Engineer: Our target is 2-amino-4-hydroxy-6-hydroxymethyldihydropteridine pyrophosphokinase from Zetaproteobacteria: MNEYLIALGGNLGDAPATLRRARTAIAALPDTSVTASSLLYRTPPIGPPGQPDYYNAVIAVTTALSPLSLLDALQAIENCHGRVRLEHWGARTLDLDIIAMGTQIIEQPRLIVPHPYMHCRQFVLRPLCDIQPQWHHPLLGKSATSLLATVEQDEGVALTMGEIW

The starting design is a 74-residue minibinder: MKKLVEKKISEEETEKVLKEFGVELDADFLVDILFKEYSKMGKNEIVLKLNGYVIKAKFDEGGRTYILIIYKKE

This is the structural model for those sequences.
């Protein structure tokens, strides 16, 4: 059994409902269990004006799936929910990202683990700290809590309150 | 560092350009990272380091095209 951290995000339609359905679909994968869920965080859009609020969460998953098999399964779930790329590189119905596989390092054309930009994203680090605050980044040698503190010091605190979902 | 790509392209052209210049990165993976930096983080000029590549992207106003520059570590 392999342990993964998966980030969920979206800002189109009823995004909280979409993220709940995605979590249920992940839990329904063969030999797969969702072992922890973060709170759900809402952030105002930073990019182009007029975008809806973004929602983000992180879940811990135990599964027999290999990293690429899990990636394929996650992409299939995204496609079932009408994955959309808008003209202005903007709104997404559902994004599912593999953030980590324990402390393993994977560098393949389709998959880089830990996610190469998780360490500078409050919308990943804040929910990650809900469920694994002591997760250690195998390349940076810092805990999830330490990474979050660094980003908050540099950018200001962007996420303050999460909701049960 | 060896420069492999410098082109002004649209999002849709990314896969073709990566393949044409022998860049061993999945286009959907690269585009997703660039999208999040451009749209969600409010950045018009982006530098990524991925799988031994250094990737620079400079988006035009409106995001319809971008200048993609890719170097490979030797």

How does it sit?

Analyst: Its second helix makes most of the contacts. Binder Asp32, Lys36 and Glu37 pair with target Arg92, Asp97 and Arg121, while Phe35 and Tyr38 lie against target Trp89. The binder's second strand runs past target Pro116 and Tyr117. All structures and outcomes here are computed, not measured.

Engineer: The first round pairs E11Q in helix 1 with F29I in helix 2. What happens?

Analyst: The variant is predicted to bind worse. Glu11 forms a salt bridge with target Arg85, and Phe29 rests on target Ile112 and Pro116. Removing the charge or the ring could matter, but the variant has no reliable pose to inspect. The start remains the incumbent, our best so far.

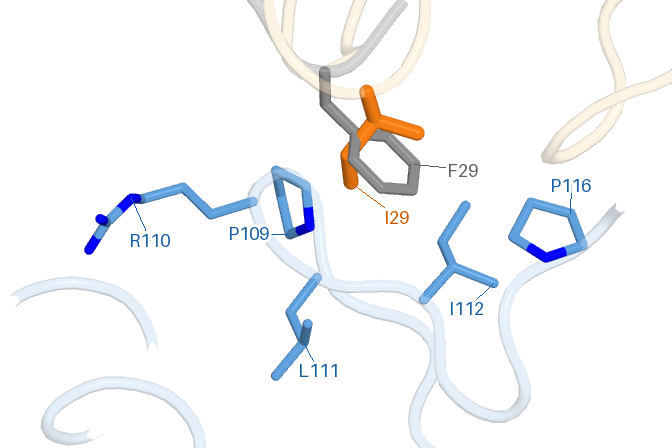
F29I near target Ile112 and Pro116, with the old side chain gray, the new one orange and target residues blue. Here and below, any dashes link polar atoms that lie close in one sampled model; the description keeps to bonds found in a majority of the models.

Engineer: What about D26E, in a loop, with F35W in helix 2?

Analyst: Predicted affinity is about the same, so neither is kept. Glu26 retains the backbone hydrogen bond to target Pro109. Trp35 stays on target Trp89 and trades Arg92 for Tyr54 and Gly90, suggesting room for a larger ring.

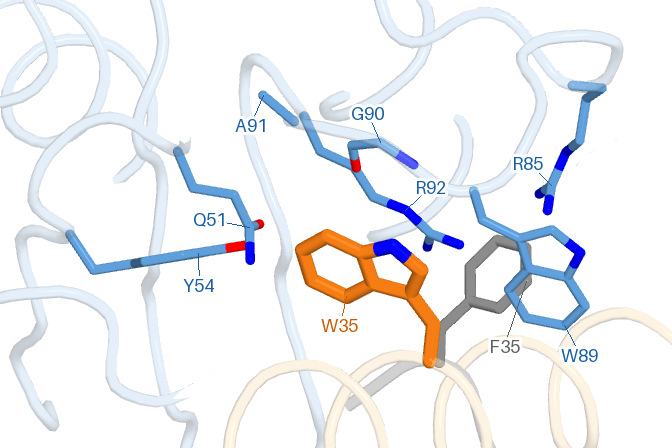
F35W among target Tyr54, Trp89, Gly90 and Arg92.

Engineer: And N51R, in the loop after strand 2?

Analyst: The modelled interaction gets stronger. Asn51 hydrogen-bonds to the backbone of target Gln108 and touches Ile112. Arg51 instead engages target Glu107 through a salt bridge and a backbone hydrogen bond. A long, positive side chain plausibly suits that acidic spot. N51R joins the incumbent.

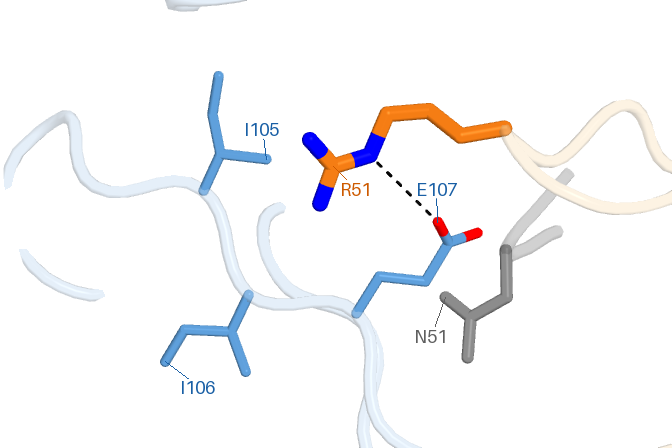
N51R near target Glu107, with the old binder laid onto the new pose.

Engineer: How does L48R, in strand 2, compare?

Analyst: It is a large predicted loss. Leu48 sits against target Pro116 and Tyr117, and a charge probably fits that nonpolar patch poorly, though the variant's placement is too uncertain to tell. Leucine stays.

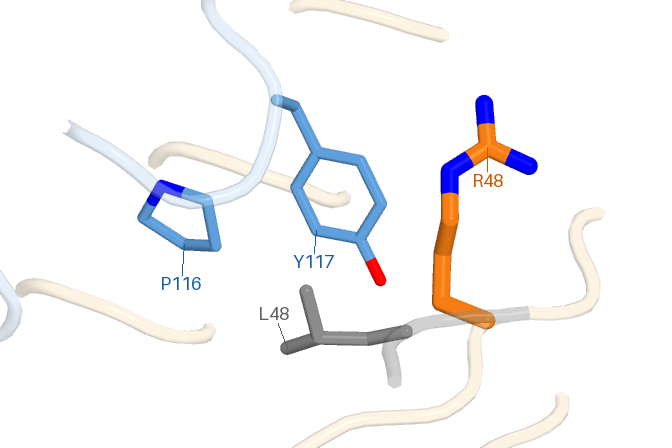
L48R beside target Pro116 and Tyr117.

Engineer: What does the loop mutation G62L do?

Analyst: Predicted affinity is lower, so it is dropped. Gly62 has no steady target contact, and the variant finds no dependable pose. The contacts offer no explanation, although a bulky leucine might disturb the loop.

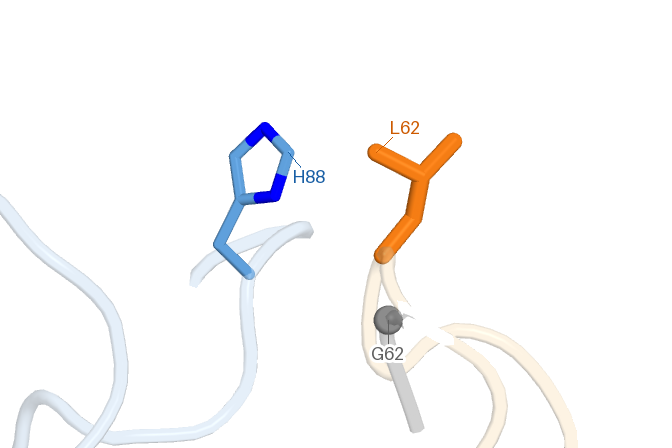
G62L near target His88.

Engineer: Next come F35Y and E37D, both in helix 2.

Analyst: The modelled interaction gets weaker. Tyr35 still meets target Trp89. The shorter Asp37 keeps the salt bridge to target Arg121 but no longer touches Tyr117, and binder Asp26 and Val47 lose backbone hydrogen bonds. Reach may matter at 37, but either mutation could be responsible. Neither is kept.

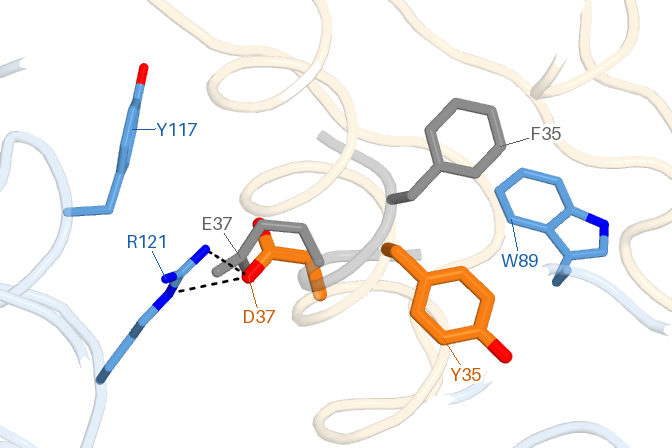
F35Y and E37D with target Trp89, Tyr117 and Arg121.

Engineer: And F29Y with K40Q, on the same helix?

Analyst: That design is predicted to bind far better and becomes the incumbent. Tyr29 keeps phenylalanine's contacts with target Arg110 and Ile112, adds Leu111, and hydrogen-bonds to the Ile112 backbone. Gln40, like the lysine, lies against target Tyr54 and Phe123 and hydrogen-bonds to Asn56. Nearby, binder Lys36 gains a salt bridge to target Asp95. The new hydroxyl or the removal of a charge beside Lys36 could each help.

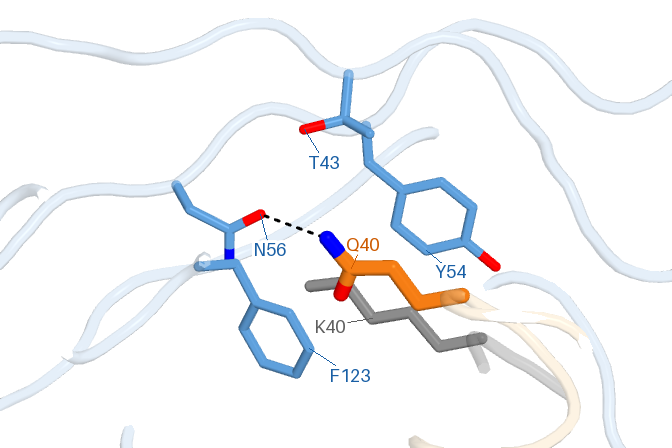
K40Q among target Thr43, Tyr54, Asn56 and Phe123.

Engineer: What about M41G, at the end of that helix?

Analyst: Predicted affinity is much lower. Met41 leans on target Phe123, whereas glycine only grazes target Ile46. Losing the side chain probably leaves a nonpolar gap and may loosen the helix. Methionine stays.

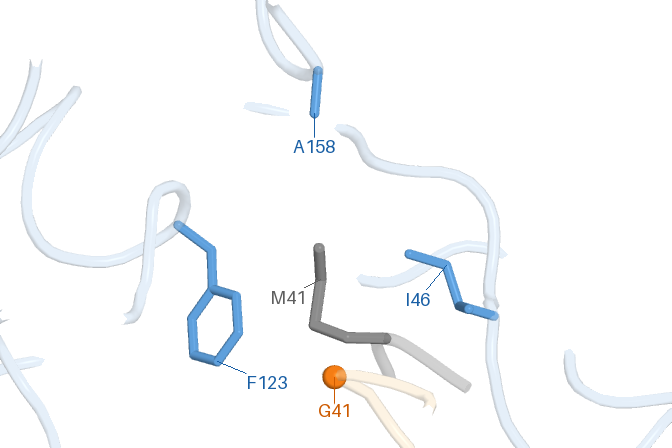
M41G near target Ile46 and Phe123.

Engineer: How do Y29M and I33Y fare together?

Analyst: They bring a large predicted loss and are discarded. Met29 still covers target Arg110 through Ile112 but lacks the hydrogen bond. Tyr33 keeps target His115 and Pro116 while losing a backbone hydrogen bond to Arg121. Binder Ile46 and Leu48 also lose contacts, so the larger ring may push the neighboring strand aside, though its effect is not isolated.

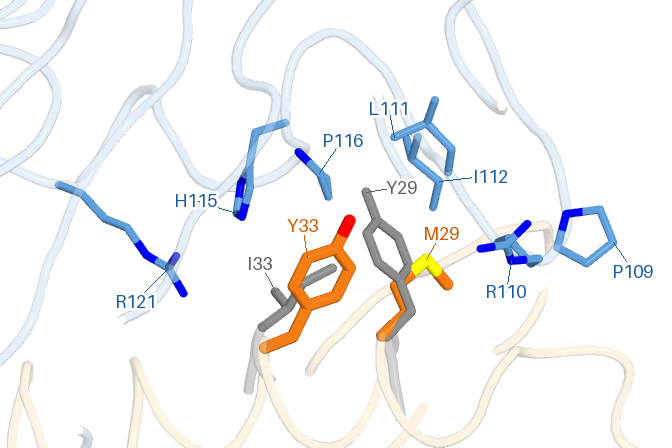
Y29M and I33Y with target Arg110, Ile112, His115, Pro116 and Arg121.

Engineer: And Y29I with G62S?

Analyst: This is a predicted gain, and both enter the incumbent. Ile29 touches target Arg110 and Ile112 without tyrosine's hydrogen bond, so that bond appears dispensable. Ser62 makes no steady contact. Binder Ile33 and Val47 regain target Tyr117, and Phe35 picks up Arg85, which suggests a subtle reseating. Ile29 also appeared in the first round's predicted loss, so E11Q or the different background may explain that result.

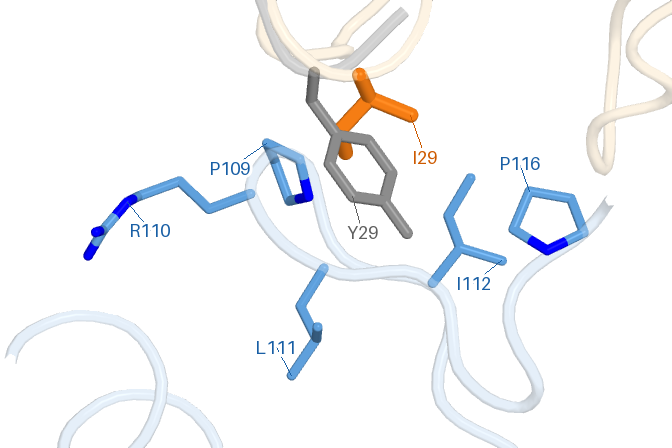
Y29I beside target Arg110 and Ile112.

Engineer: What does M41I do?

Analyst: The modelled interaction is essentially unchanged, and the incumbent stands. Isoleucine contacts target Phe123 as methionine does, although binder Lys43 loses its salt bridge to target Glu155. Taken with the glycine result, this suggests position 41 needs nonpolar bulk more than a particular shape.

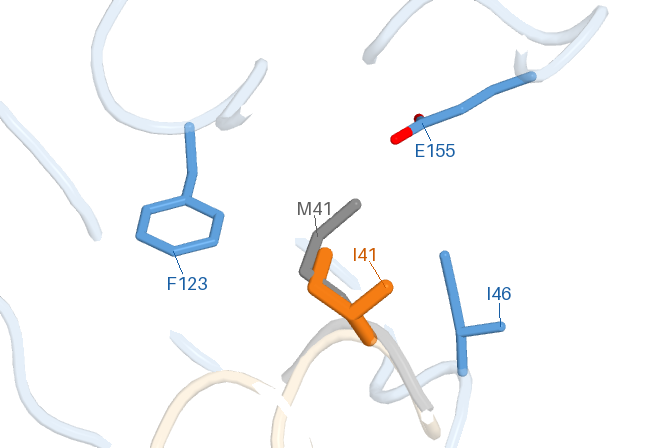
M41I near target Ile46, Phe123 and Glu155.

Engineer: Next are E24K, in a loop, and V47L, in strand 2.

Analyst: The pair is predicted to bind worse and is set aside. Glu24 only brushes target Pro109, and Lys24 has no steady contact. Leu47 loses valine's backbone hydrogen bond to target Tyr117, while binder Asp26 loses Pro109 and Asp32 loses Arg83. Valine generally suits strands better, but the charge reversal could also cause these shifts.

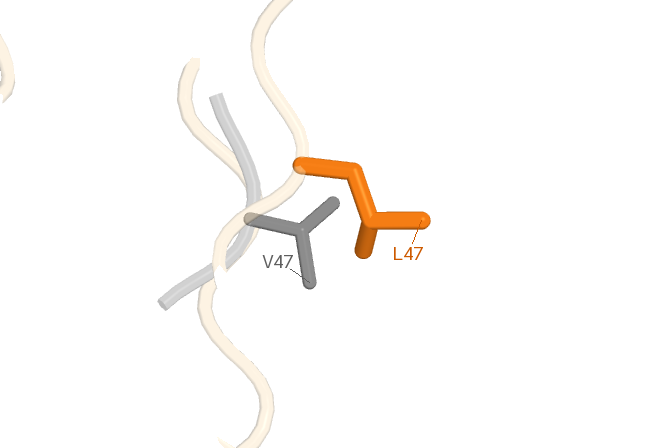
V47L, with the old binder laid onto the new pose and no target residue close enough to draw.

Engineer: And F59Q, in strand 3?

Analyst: Predicted affinity hardly moves. Phe59 rests on target Trp89, which glutamine scarcely reaches, while binder Gly63 gains a backbone hydrogen bond to that tryptophan. The ring seems nonessential, but the incumbent keeps it.

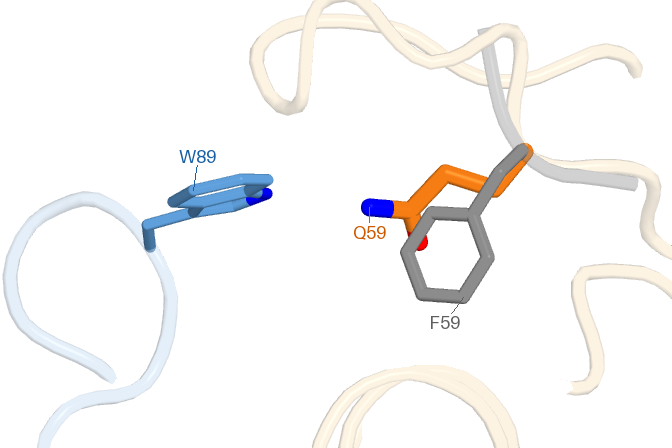
F59Q beside target Trp89.

Engineer: What about V47W with the loop mutation D60Y?

Analyst: The modelled interaction gets much weaker, and neither is retained. Val47 bonds to target Tyr117 through its backbone, and Asp60 has no steady contact. Either large ring might disrupt the binder's local structure, but without a trustworthy pose the cause is unclear.

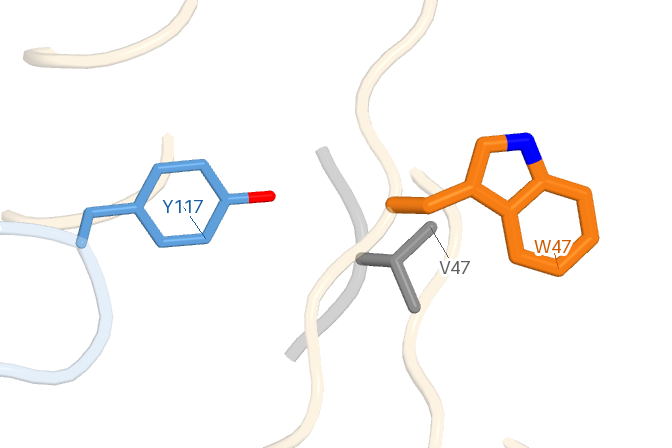
V47W near target Tyr117, with the variant laid onto the earlier design's pose.

Engineer: How about K16E, in helix 1, with Q40K?

Analyst: Predicted affinity is lower, so the incumbent holds. Position 16 makes no steady contact either way. Lys40 keeps target Tyr54 and Phe123 but loses the hydrogen bond to Asn56. This hints that glutamine fits better, although lysine made that bond in an earlier design and K16E could act indirectly.

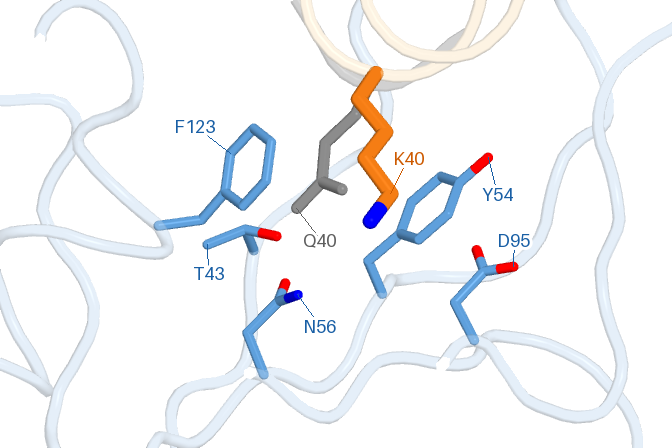
Q40K among target Tyr54, Asn56, Asp95 and Phe123.

Engineer: And K43Y, in the loop after helix 2?

Analyst: It is a predicted loss. Lysine's salt bridge to target Glu155 becomes a hydrogen bond from tyrosine. A neutral ring probably complements that acid less well, so lysine stays.

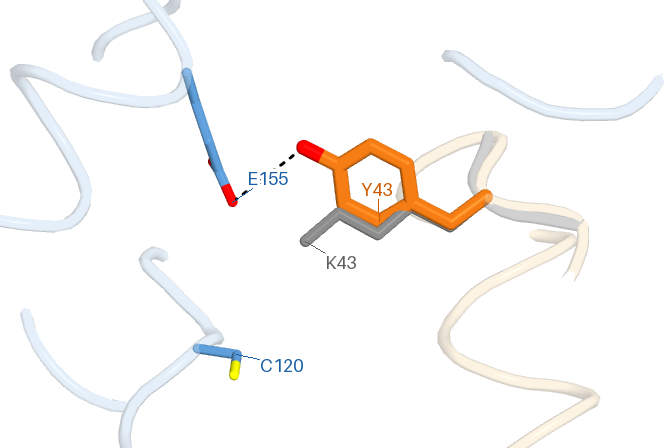
K43Y near target Cys120 and Glu155.

Engineer: What happens with E11S and K43M?

Analyst: The variant is predicted to bind far worse and is dropped. Glu11 loses its salt bridge to target Arg85, Lys43 loses its own to Glu155, and neither replacement holds a steady contact. New nonpolar contacts elsewhere apparently do not compensate. Both charges may contribute, though their shares are unknown.

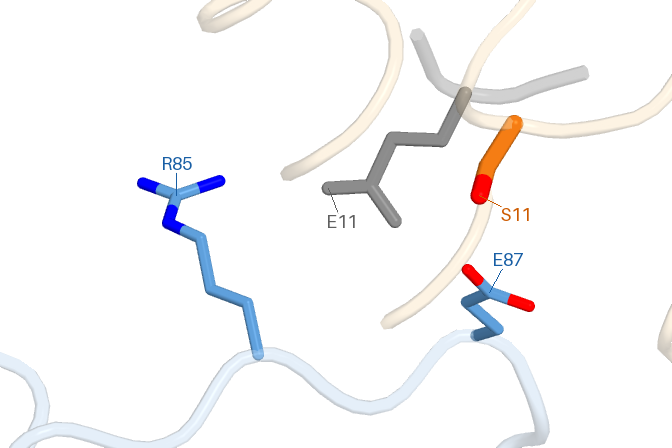
E11S near target Arg85 and Glu87.

Engineer: Which design is best overall?

Analyst: The one carrying F29I, K40Q, N51R and G62S. It has a confidently modelled interface and is predicted to bind far better than the start: MKKLVEKKISEEETEKVLKEFGVELDADILVDILFKEYSQMGKNEIVLKLRGYVIKAKFDESGRTYILIIYKKE

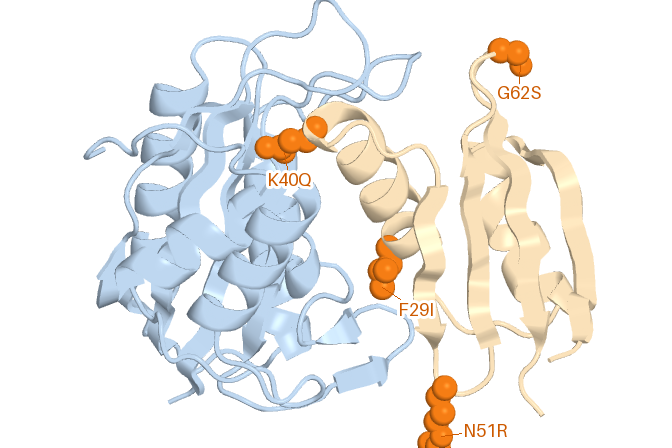
The final complex, with the target pale blue, the binder pale orange and side chains that differ from the start as orange spheres.

Engineer: So what does this target want from a binder?

Analyst: The predictions favor a helix with nonpolar contacts and matched charges. That means isoleucine at 29 against target Arg110 and Ile112, an aromatic at 35 against Trp89, glutamine at 40 by Asn56, and methionine or isoleucine at 41 on Phe123. Binder Asp32, Lys36 and Glu37 pair with the target's central arginines and aspartates, though their individual worth is untested.

Around the helix, the predictions favor Leu48 on target Pro116, Arg51 by Glu107, Lys43 by Glu155 and, less certainly, Glu11 by Arg85. They disfavor a charge like arginine at 48, glycine at 41, leucine at 62 and neutral replacements at 43. Larger residues at 33 and 47 also look unfavorable, but that evidence comes only from paired mutations.